# Interface edits in a nanobody designed against bacterial MutS

The starting design is a 117-residue nanobody that lays its long third binding loop along a strand and a neighbouring helix of its target, a sequence from the bacterial DNA mismatch repair protein MutS. All structures and changes in binding described here are computed, not measured.

Target sequence: MSDKRDTRDGSATHESAGDEPVQIPINGELDLHTFLPRETARVIDAYIDACLERDIRTVRIIHGKGTGALRETVHAHLRKHPCVESFRLGDETSGGWGATLARLKKV

Starting design: QLQLVESGGGLVQAGGSLRLSCTASGSYNNMGWFRQGPGKEREFVAYIYRVSGGIYYADSVKGRFTISRDNAKNTLYLQMNSLKSEDTAVYYCAADRYDSDWLTFVWGKGTRVTVSS

Predicted structure:
Amino acid sequence: MSDKRDTRDGSATHESAGDEPVQIPINGELDLHTFLPRETARVIDAYIDACLERDIRTVRIIHGKGTGALRETVHAHLRKHPCVESFRLGDETSGGWGATLARLKKV
Amino acid sequence: QLQLVESGGGLVQAGGSLRLSCTASGSYNNMGWFRQGPGKEREFVAYIYRVSGGIYYADSVKGRFTISRDNAKNTLYLQMNSLKSEDTAVYYCAADRYDSDWLTFVWGKGTRVTVSS
Repeated sequence: MSDKRDTRDGSATHESAGDEPVQIPINGELDLHTFLPRETARVIDAYIDACLERDIRTVRIIHGKGTGALRETVHAHLRKHPCVESFRLGDETSGGWGATLARLKKV
Repeated sequence: QLQLVESGGGLVQAGGSLRLSCTASGSYNNMGWFRQGPGKEREFVAYIYRVSGGIYYADSVKGRFTISRDNAKNTLYLQMNSLKSEDTAVYYCAADRYDSDWLTFVWGKGTRVTVSS
């Protein structure tokens, strides 16, 4: 069993690339695992903006199952977003509760 | 290749004002500001979105801060009025751009704002 300090030393890769540019494809699928939780709203809004310009009206947002904290942050933001018509958790074949499907308003 | 350079930070007394600038070396679709206070996590301040048409502020700065963008100068501004000690932070310019198939997110290096009483 781990002692009180050793488990935090198992990762030598905690130098985050917070200052490095991040590039993601505009294909209707947004994977939030590559972003810090504090970036969630910015990333979702920018992705919706890019999707609307490309006439992509359905966005699959991958937040993971975990404790559900990121999912709730995503849902709270989507609920307030002026360009989001509706959203729901994904079904069992699409990762289920690890993803949210958002429908965007026609503009 | 793509750079964001902030300026305008400094020391200011509570109740005072500062105007931050962020000059972009390239073209960006959406731009905004985040900040990180001493011992705190980076947090959203304000953002301008081109296609969705929105300008958004964190609740803590609404009514005191104004974000604006000058496309001719490729420059983003943050006018900060009625400054409080809680506004002390490193302020980061943030931007995104999309090309053909890609969306890219970029951070500036930050400019320090210190609000003293």

Numbering is sequential along each chain and follows no antibody scheme. Binder Asp101, Leu103 and Phe105 pair backbone to backbone with target Ile26, Ile24 and Val22, while the Leu103 and Phe105 side chains rest on a hydrophobic surface between strand and helix. Binder Phe34, Tyr47, Ala95, Val106 and Trp107 surround target Arg42. Farther along the helix, binder Asn30, Val51 and Ser52 hydrogen-bond to target Asp49, and binder Arg50 and Tyr98 engage target Glu53.

## 1. Val51Lys/Leu103Phe

The Val51Lys/Leu103Phe variant shows far poorer predicted binding than the starting design, and cannot be placed reliably on the target. Before the edits, binder Val51 rests on target Asp49 and Glu53, and binder Leu103 fits among target Ile24, Ile26, Ala46 and Tyr47. Lysine seems compatible with acidic neighbours, whereas a rigid phenyl ring may crowd the leucine site, but either edit could be responsible. Neither is kept.

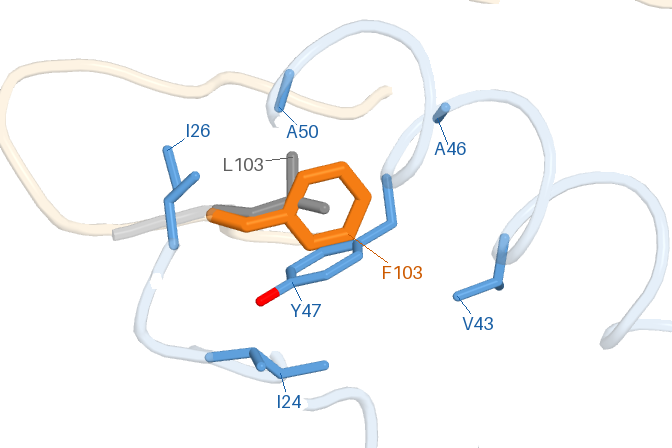
Leu103Phe among target Ile24, Ile26, Ala46 and Tyr47, with the old side chain gray, the new one orange and target residues blue. Only one of the repeated predictions is pictured each time, with dashes for its possible hydrogen bonds; the discussion ignores those that don't recur across predictions.

## 2. Asn30Ser/Leu103Val

In the Asn30Ser/Leu103Val variant, predicted recognition of the target is poorer than in the starting design. Binder Ser30 only grazes target Asp49, to which asparagine makes a hydrogen bond. Binder Val103 retains the backbone pairing and still meets target Ile26 and Tyr47, but loses the packing against Ile24 and Ala46. Both replacements are shorter and may simply lack reach, and the starting design stays.

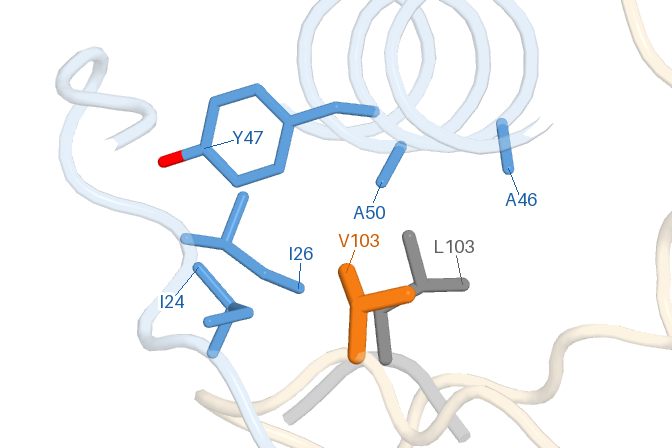
Leu103Val beside target Ile24, Ile26, Ala46, Tyr47 and Ala50.

## 3. Val106Thr

Mutant Val106Thr leaves predicted target binding about the same. Either residue hydrogen-bonds to target Arg42 through its backbone, which probably explains why a similarly shaped but more polar side chain makes little difference. The edit is not carried forward.

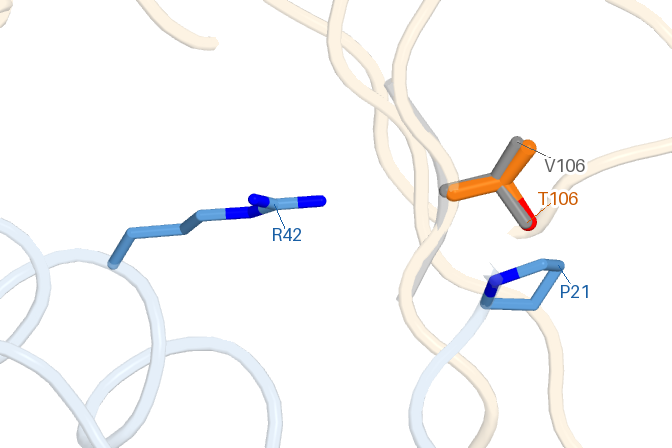
Val106Thr with target Pro21 and Arg42.

## 4. Leu103Ser

The Leu103Ser variant shows much poorer computed binding and is discarded. No dependable bound arrangement emerges. A small polar serine cannot cover target Ile24, Ile26, Ala46 and Tyr47 as leucine does. Because this edit stands alone, it points to binder Leu103 as a hydrophobic anchor, without which backbone pairing seems insufficient to hold the loop.

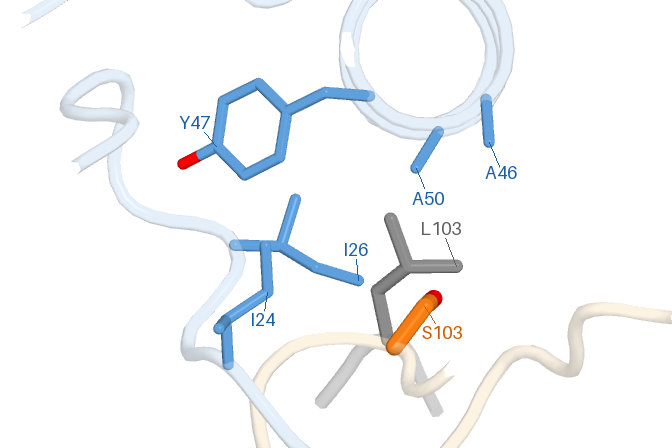
Leu103Ser, laid onto the earlier design's pose, with target Ile24, Ile26, Ala46 and Tyr47.

## 5. Tyr98Phe/Phe105Leu

In the Tyr98Phe/Phe105Leu variant, modelled recognition of the target improves over the starting design, making this the best design so far. Binder Phe98 still lies against target Asp49, Ala50 and Glu53, without tyrosine's hydrogen bond to Glu53 or its contact with Ile26. Binder Leu105 keeps the pairing with target Val22 and the packing against Arg42, but gives up Ile24, Phe35, Val43 and Ala46.

Meanwhile, binder Asp96 gains a salt bridge with target Arg42. The smaller side chains may let the loop settle so that these charges meet, although the contribution of each edit is unresolved.

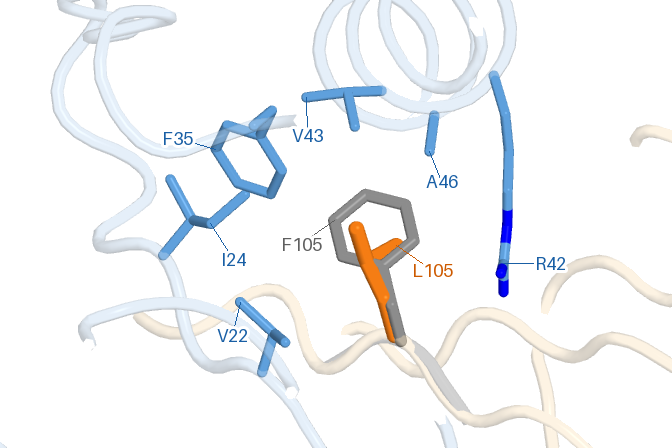
Phe105Leu with target Val22, Ile24, Phe35, Arg42, Val43 and Ala46.

## 6. Asn30Asp/Arg97Lys

Mutant Asn30Asp/Arg97Lys enhances predicted target binding, and both edits join the best design so far. Binder residue 30 trades its hydrogen bond to target Asp49 for packing that brings negative charges close together, which is normally unfavorable. Binder residue 97 has no persistent target contact as either arginine or lysine. The contacts do not explain this gain.

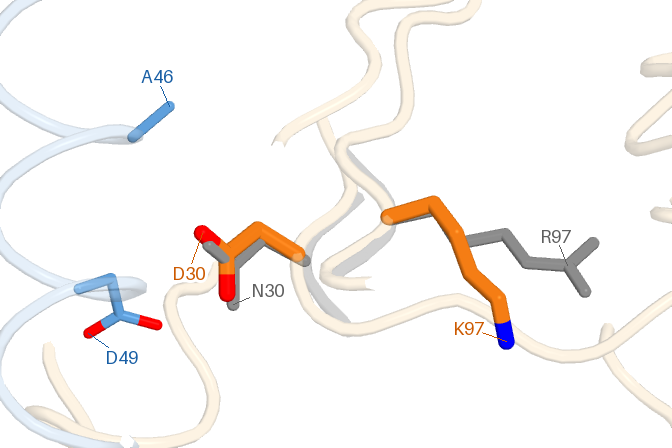
Asn30Asp/Arg97Lys with target Ala46 and Asp49.

## 7. Phe98Tyr/Leu105Phe

The Phe98Tyr/Leu105Phe variant shows poorer predicted binding than the best design so far. Restored binder Phe105 again reaches target Ile24, Phe35, Val43 and Ala46, but binder Tyr98 does not recover its hydrogen bond to target Glu53. Binder Tyr47 gains packing against target Arg42, while binder Asp30 and Tyr56 lose theirs against target Asp49 and Pro82, respectively.

This reversal agrees with mutant 5 and suggests that broader local contact can cost fit elsewhere. Binder Phe98 and Leu105 remain.

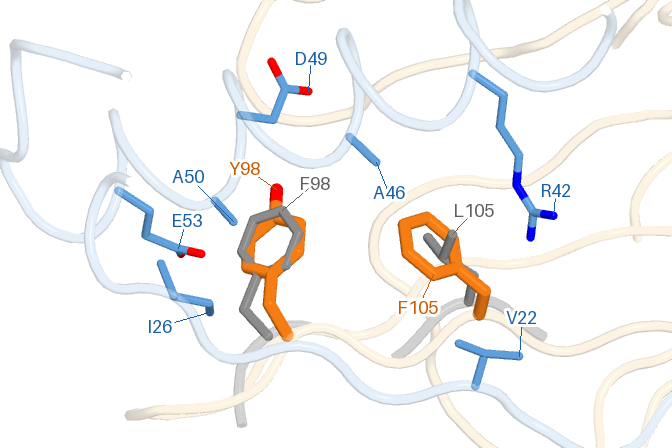
Phe98Tyr/Leu105Phe with target Val22, Arg42, Ala46, Asp49 and Glu53.

## 8. Val51Asn/Leu105Trp

In the Val51Asn/Leu105Trp variant, computed recognition is far poorer than in the best design so far. Binder Asn51 hydrogen-bonds to target Glu53, losing valine's backbone bond to Asp49 and its packing against Asp49, Leu52 and Glu53. Binder Trp105 adds contact with target Phe35 and Val43, but the nanobody shifts, and its Tyr47 and Ala95 lose their hydrogen bonds to target Arg42. The bulky indole, the loss of valine or both may drive the movement. Neither edit is retained.

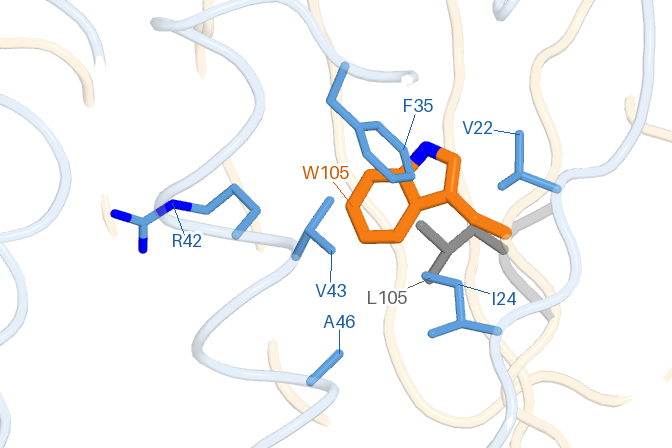
Leu105Trp with target Val22, Phe35, Arg42 and Val43.

## 9. Asp96Val/Asp99Ser

Mutant Asp96Val/Asp99Ser sharply diminishes predicted target binding and is set aside. Binder Val96 cannot form the salt bridge with target Arg42 and only brushes Ala46, while binder residue 99 is marginal to the interface before and after. Hydrogen bonds from binder Tyr47 to target Arg42 and from binder Thr104 to target Gln23 also disappear. Losing the charge at 96 is the likelier cause, though residue 99 could help shape the loop.

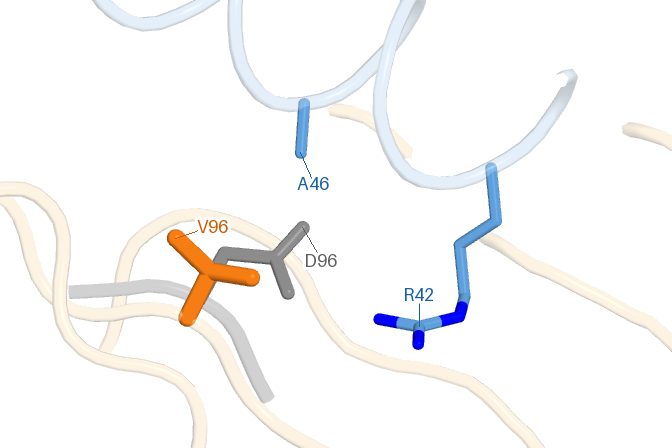
Asp96Val beside target Arg42 and Ala46.

## 10. Tyr49His/Ser100Asp

The Tyr49His/Ser100Asp variant shows far poorer modelled binding, with no trustworthy placement on the target. In the best design so far, which stays unchanged, binder Tyr49 lies across target Asp45 and Asp49, and the backbone of binder Ser100 bonds to target Arg54. Histidine may cover the helix less well, or another aspartate may strain an already acidic loop. This mutant cannot distinguish the two.

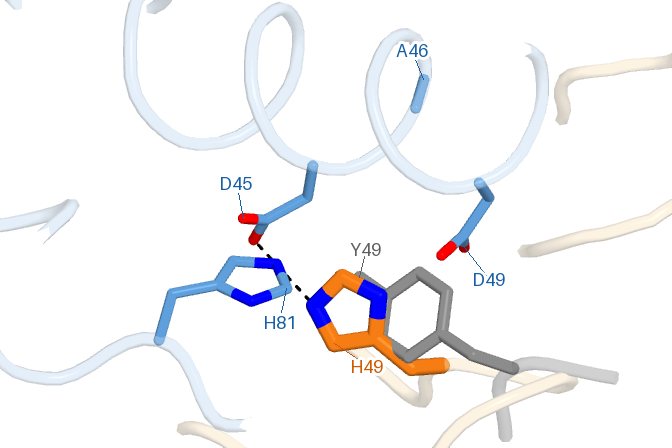
Tyr49His with target Asp45, Ala46, Asp49 and His81.

## 11. Tyr47Asp/Tyr56Val

In the Tyr47Asp/Tyr56Val variant, recognition is predicted to be much poorer than in the best design so far. Binder Asp47 replaces a hydrogen bond to target Arg42 with a salt bridge, but also approaches the like charge of target Asp45. Binder Val56 loses tyrosine's contact with target Pro82, and the nanobody changes position. Repulsion and lost packing plausibly outweigh the new charge pair, and both edits are dropped.

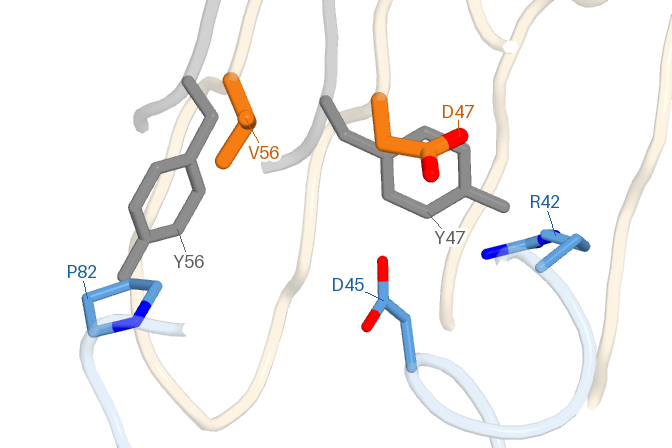
Tyr47Asp/Tyr56Val with target Arg42, Asp45 and Pro82.

## 12. Ala95Leu/Leu103Asn

Mutant Ala95Leu/Leu103Asn greatly reduces computed target binding and is not kept. Its bound arrangement is uncertain, so only the earlier contacts offer clues. Asparagine at binder 103 would put a polar amide in the hydrophobic anchor site, echoing the serine result. Leucine at binder 95 would add bulk where the backbone comes close enough to bond to target Arg42. Either could be disruptive.

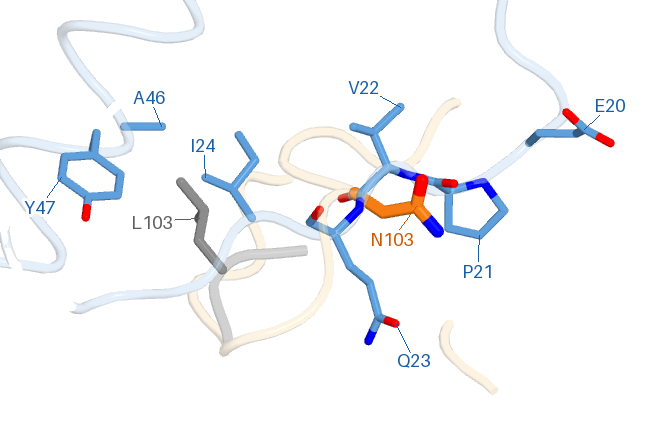
Leu103Asn, overlaid on the earlier design's pose, with target Val22, Gln23, Ile24, Ala46 and Tyr47.

## 13. Arg50Ser

The Arg50Ser variant shows better predicted binding and becomes the best design so far. Binder Arg50, which forms a salt bridge with target Glu53 in the starting design, by now only skims Asp49 and Glu53. With serine there, the backbone hydrogen-bonds to target Asp49. Elsewhere, target Asp19 gains a salt bridge with binder Arg42 and packing from binder Trp107. Removing a long, underused side chain may allow closer seating, even at the cost of a positive charge beside an acidic patch.

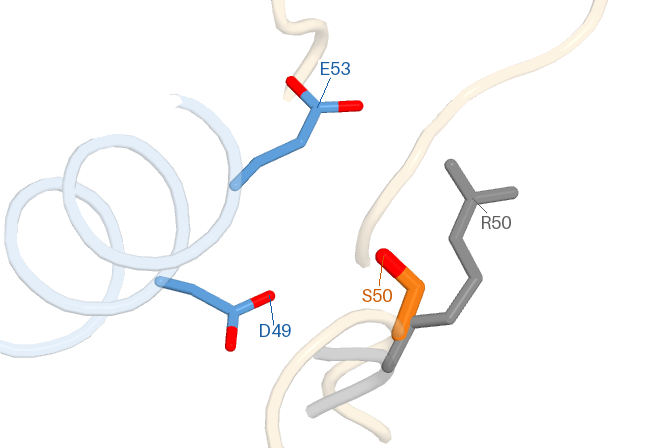
Arg50Ser beside target Asp49 and Glu53.

## 14. Ala95Gln

In the Ala95Gln variant, modelled recognition is far poorer than in the best design so far, and no convincing complex is obtained. Binder Ala95 engages target Arg42 through its backbone, which glutamine could do in principle. Together with the leucine in mutant 12, this single edit suggests there is little room for a larger side chain. Alanine stays.

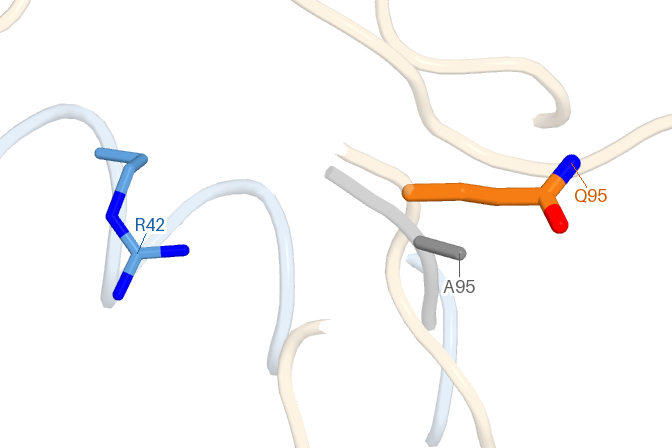
Ala95Gln with target Arg42.

## 15. Ser52Thr/Ser100Arg

Mutant Ser52Thr/Ser100Arg roughly preserves predicted target binding and is not adopted. Binder Thr52 keeps serine's backbone and side-chain hydrogen bonds to target Asp49, adding packing against Asp49 and Cys83. Binder Arg100 keeps the backbone bond to target Arg54. Elsewhere, binder Leu105 reaches target Val43, while binder Glu41 loses its salt bridge with target Arg38. The gains and the loss appear to balance.

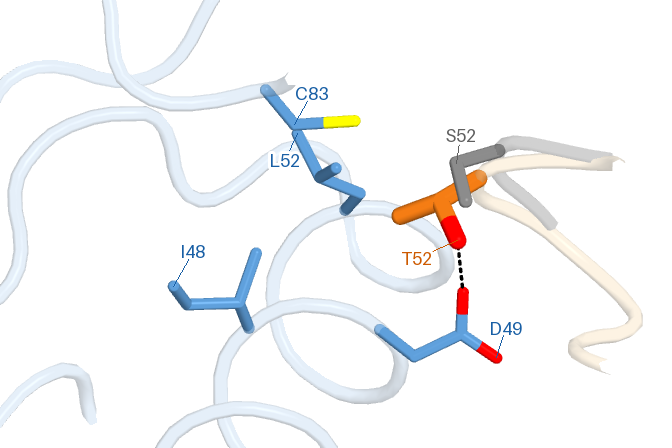
Ser52Thr with target Ile48, Asp49, Leu52 and Cys83.

## 16. Asn29Gly/Leu103Pro

The Asn29Gly/Leu103Pro variant shows much poorer computed binding and is rejected. It has no well-defined position on the target. Proline at binder 103 lacks the amide hydrogen normally used in strand pairing, here with target Ile24, and is unlikely to fill the leucine site. Binder Asn29 has only a glancing contact with target Glu53, so proline is the stronger suspect, although glycine could loosen its own loop.

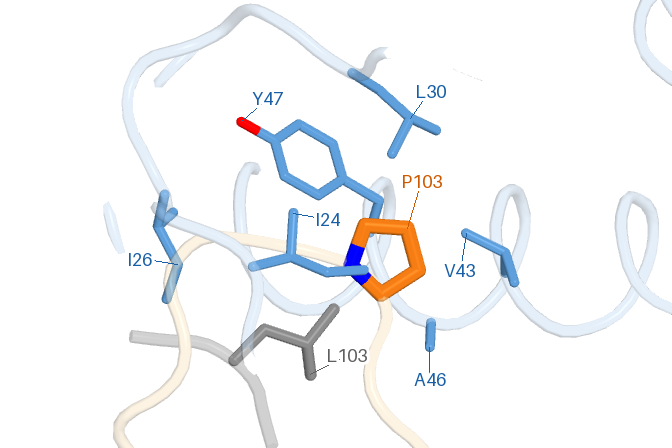
Leu103Pro, placed on the earlier design's pose, with target Ile24, Ile26, Ala46 and Tyr47.

## 17. Phe98Glu/Trp102Val

In the Phe98Glu/Trp102Val variant, predicted recognition falls far below that of the best design so far. Binder Glu98 gains a salt bridge with target Arg54 but sits near the negative Glu53. Binder Val102 touches only target Gln23, whereas tryptophan spans Gln23, Ile24 and Pro25. The binder also loses the Asp96 salt bridge, the packing of Leu103 against target Ile24 and the Thr104 hydrogen bond. One or both aromatic rings may therefore support the wider loop, and both stay in the design.

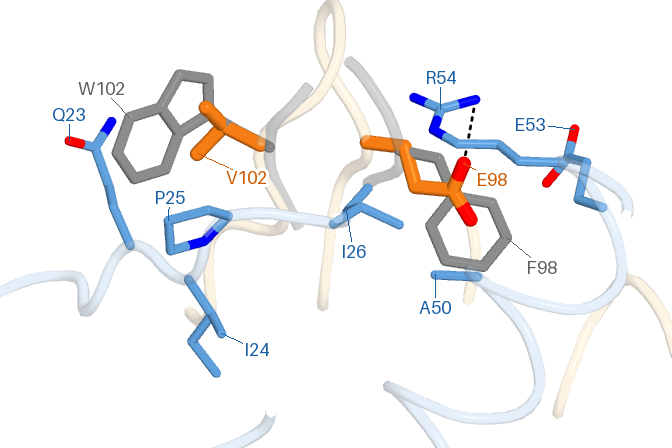
Phe98Glu/Trp102Val with target Gln23, Ile24, Pro25, Glu53 and Arg54.

## 18. Val51Leu/Asp101Glu

Mutant Val51Leu/Asp101Glu strongly diminishes expected target binding and is not carried forward. Binder Leu51 loses valine's contact with target Leu52. Binder Glu101 still pairs with the backbone of target Ile26 but no longer forms a salt bridge with Arg54. Despite new packing against target Phe35 and Pro21, binder Glu41 disengages from target Arg38, and binder Asp30 stops packing against target Asp49. Each edit adds just one carbon, suggesting that at least one of these positions is sensitive to length.

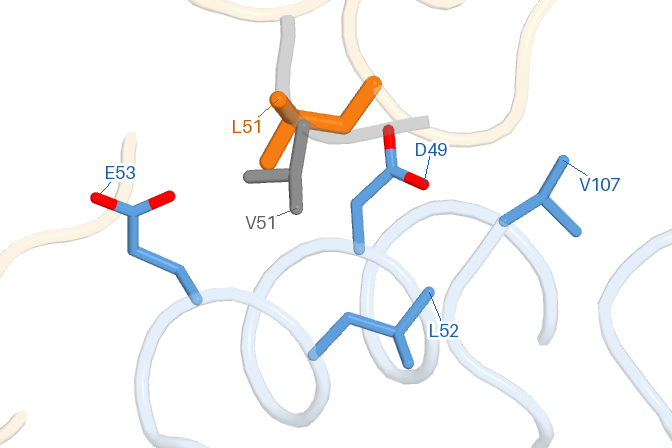
Val51Leu with target Asp49, Leu52, Glu53 and Val107.

## The final design and what the target favors

The best design overall is mutant 13, which carries Asn30Asp/Arg50Ser/Arg97Lys/Tyr98Phe/Phe105Leu. Its predicted binding is far better than that of the starting design, and its interface is modelled with confidence.

Final design: QLQLVESGGGLVQAGGSLRLSCTASGSYNDMGWFRQGPGKEREFVAYIYSVSGGIYYADSVKGRFTISRDNAKNTLYLQMNSLKSEDTAVYYCAADKFDSDWLTLVWGKGTRVTVSS

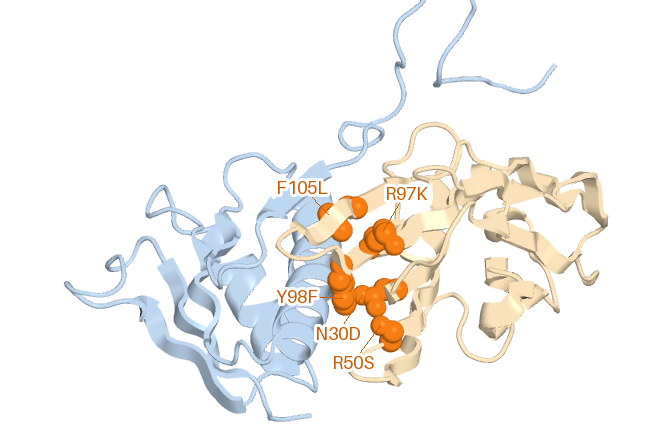
The whole final complex, with the target pale blue, the binder pale orange and side chains that differ from the start as orange spheres.

The predictions favor a binder whose residues 101, 103 and 105 pair with the target strand, anchored by leucine at 103 between strand and helix. Around target Arg42, they favor a small alanine at binder 95 and, on evidence from paired edits, aspartate at 96 and tyrosine at 47. Against target Asp49, they favor a small serine at binder 50, with either serine or threonine supplying a hydroxyl at 52. Binder 106 accepts valine or threonine.

Paired edits also support binder Phe98 with Leu105, Asp30 with Lys97, the short Val51 and Asp101, and aromatic side chains as in Tyr49, Tyr56 and Trp102, without establishing each separately. The predictions argue against replacing binder Leu103, enlarging residue 95, or exchanging the rings at 47 and 98 for acids that face both an arginine and a carboxylate. Overall, they favor side chains that let the whole nanobody seat well over those that add contact at one spot.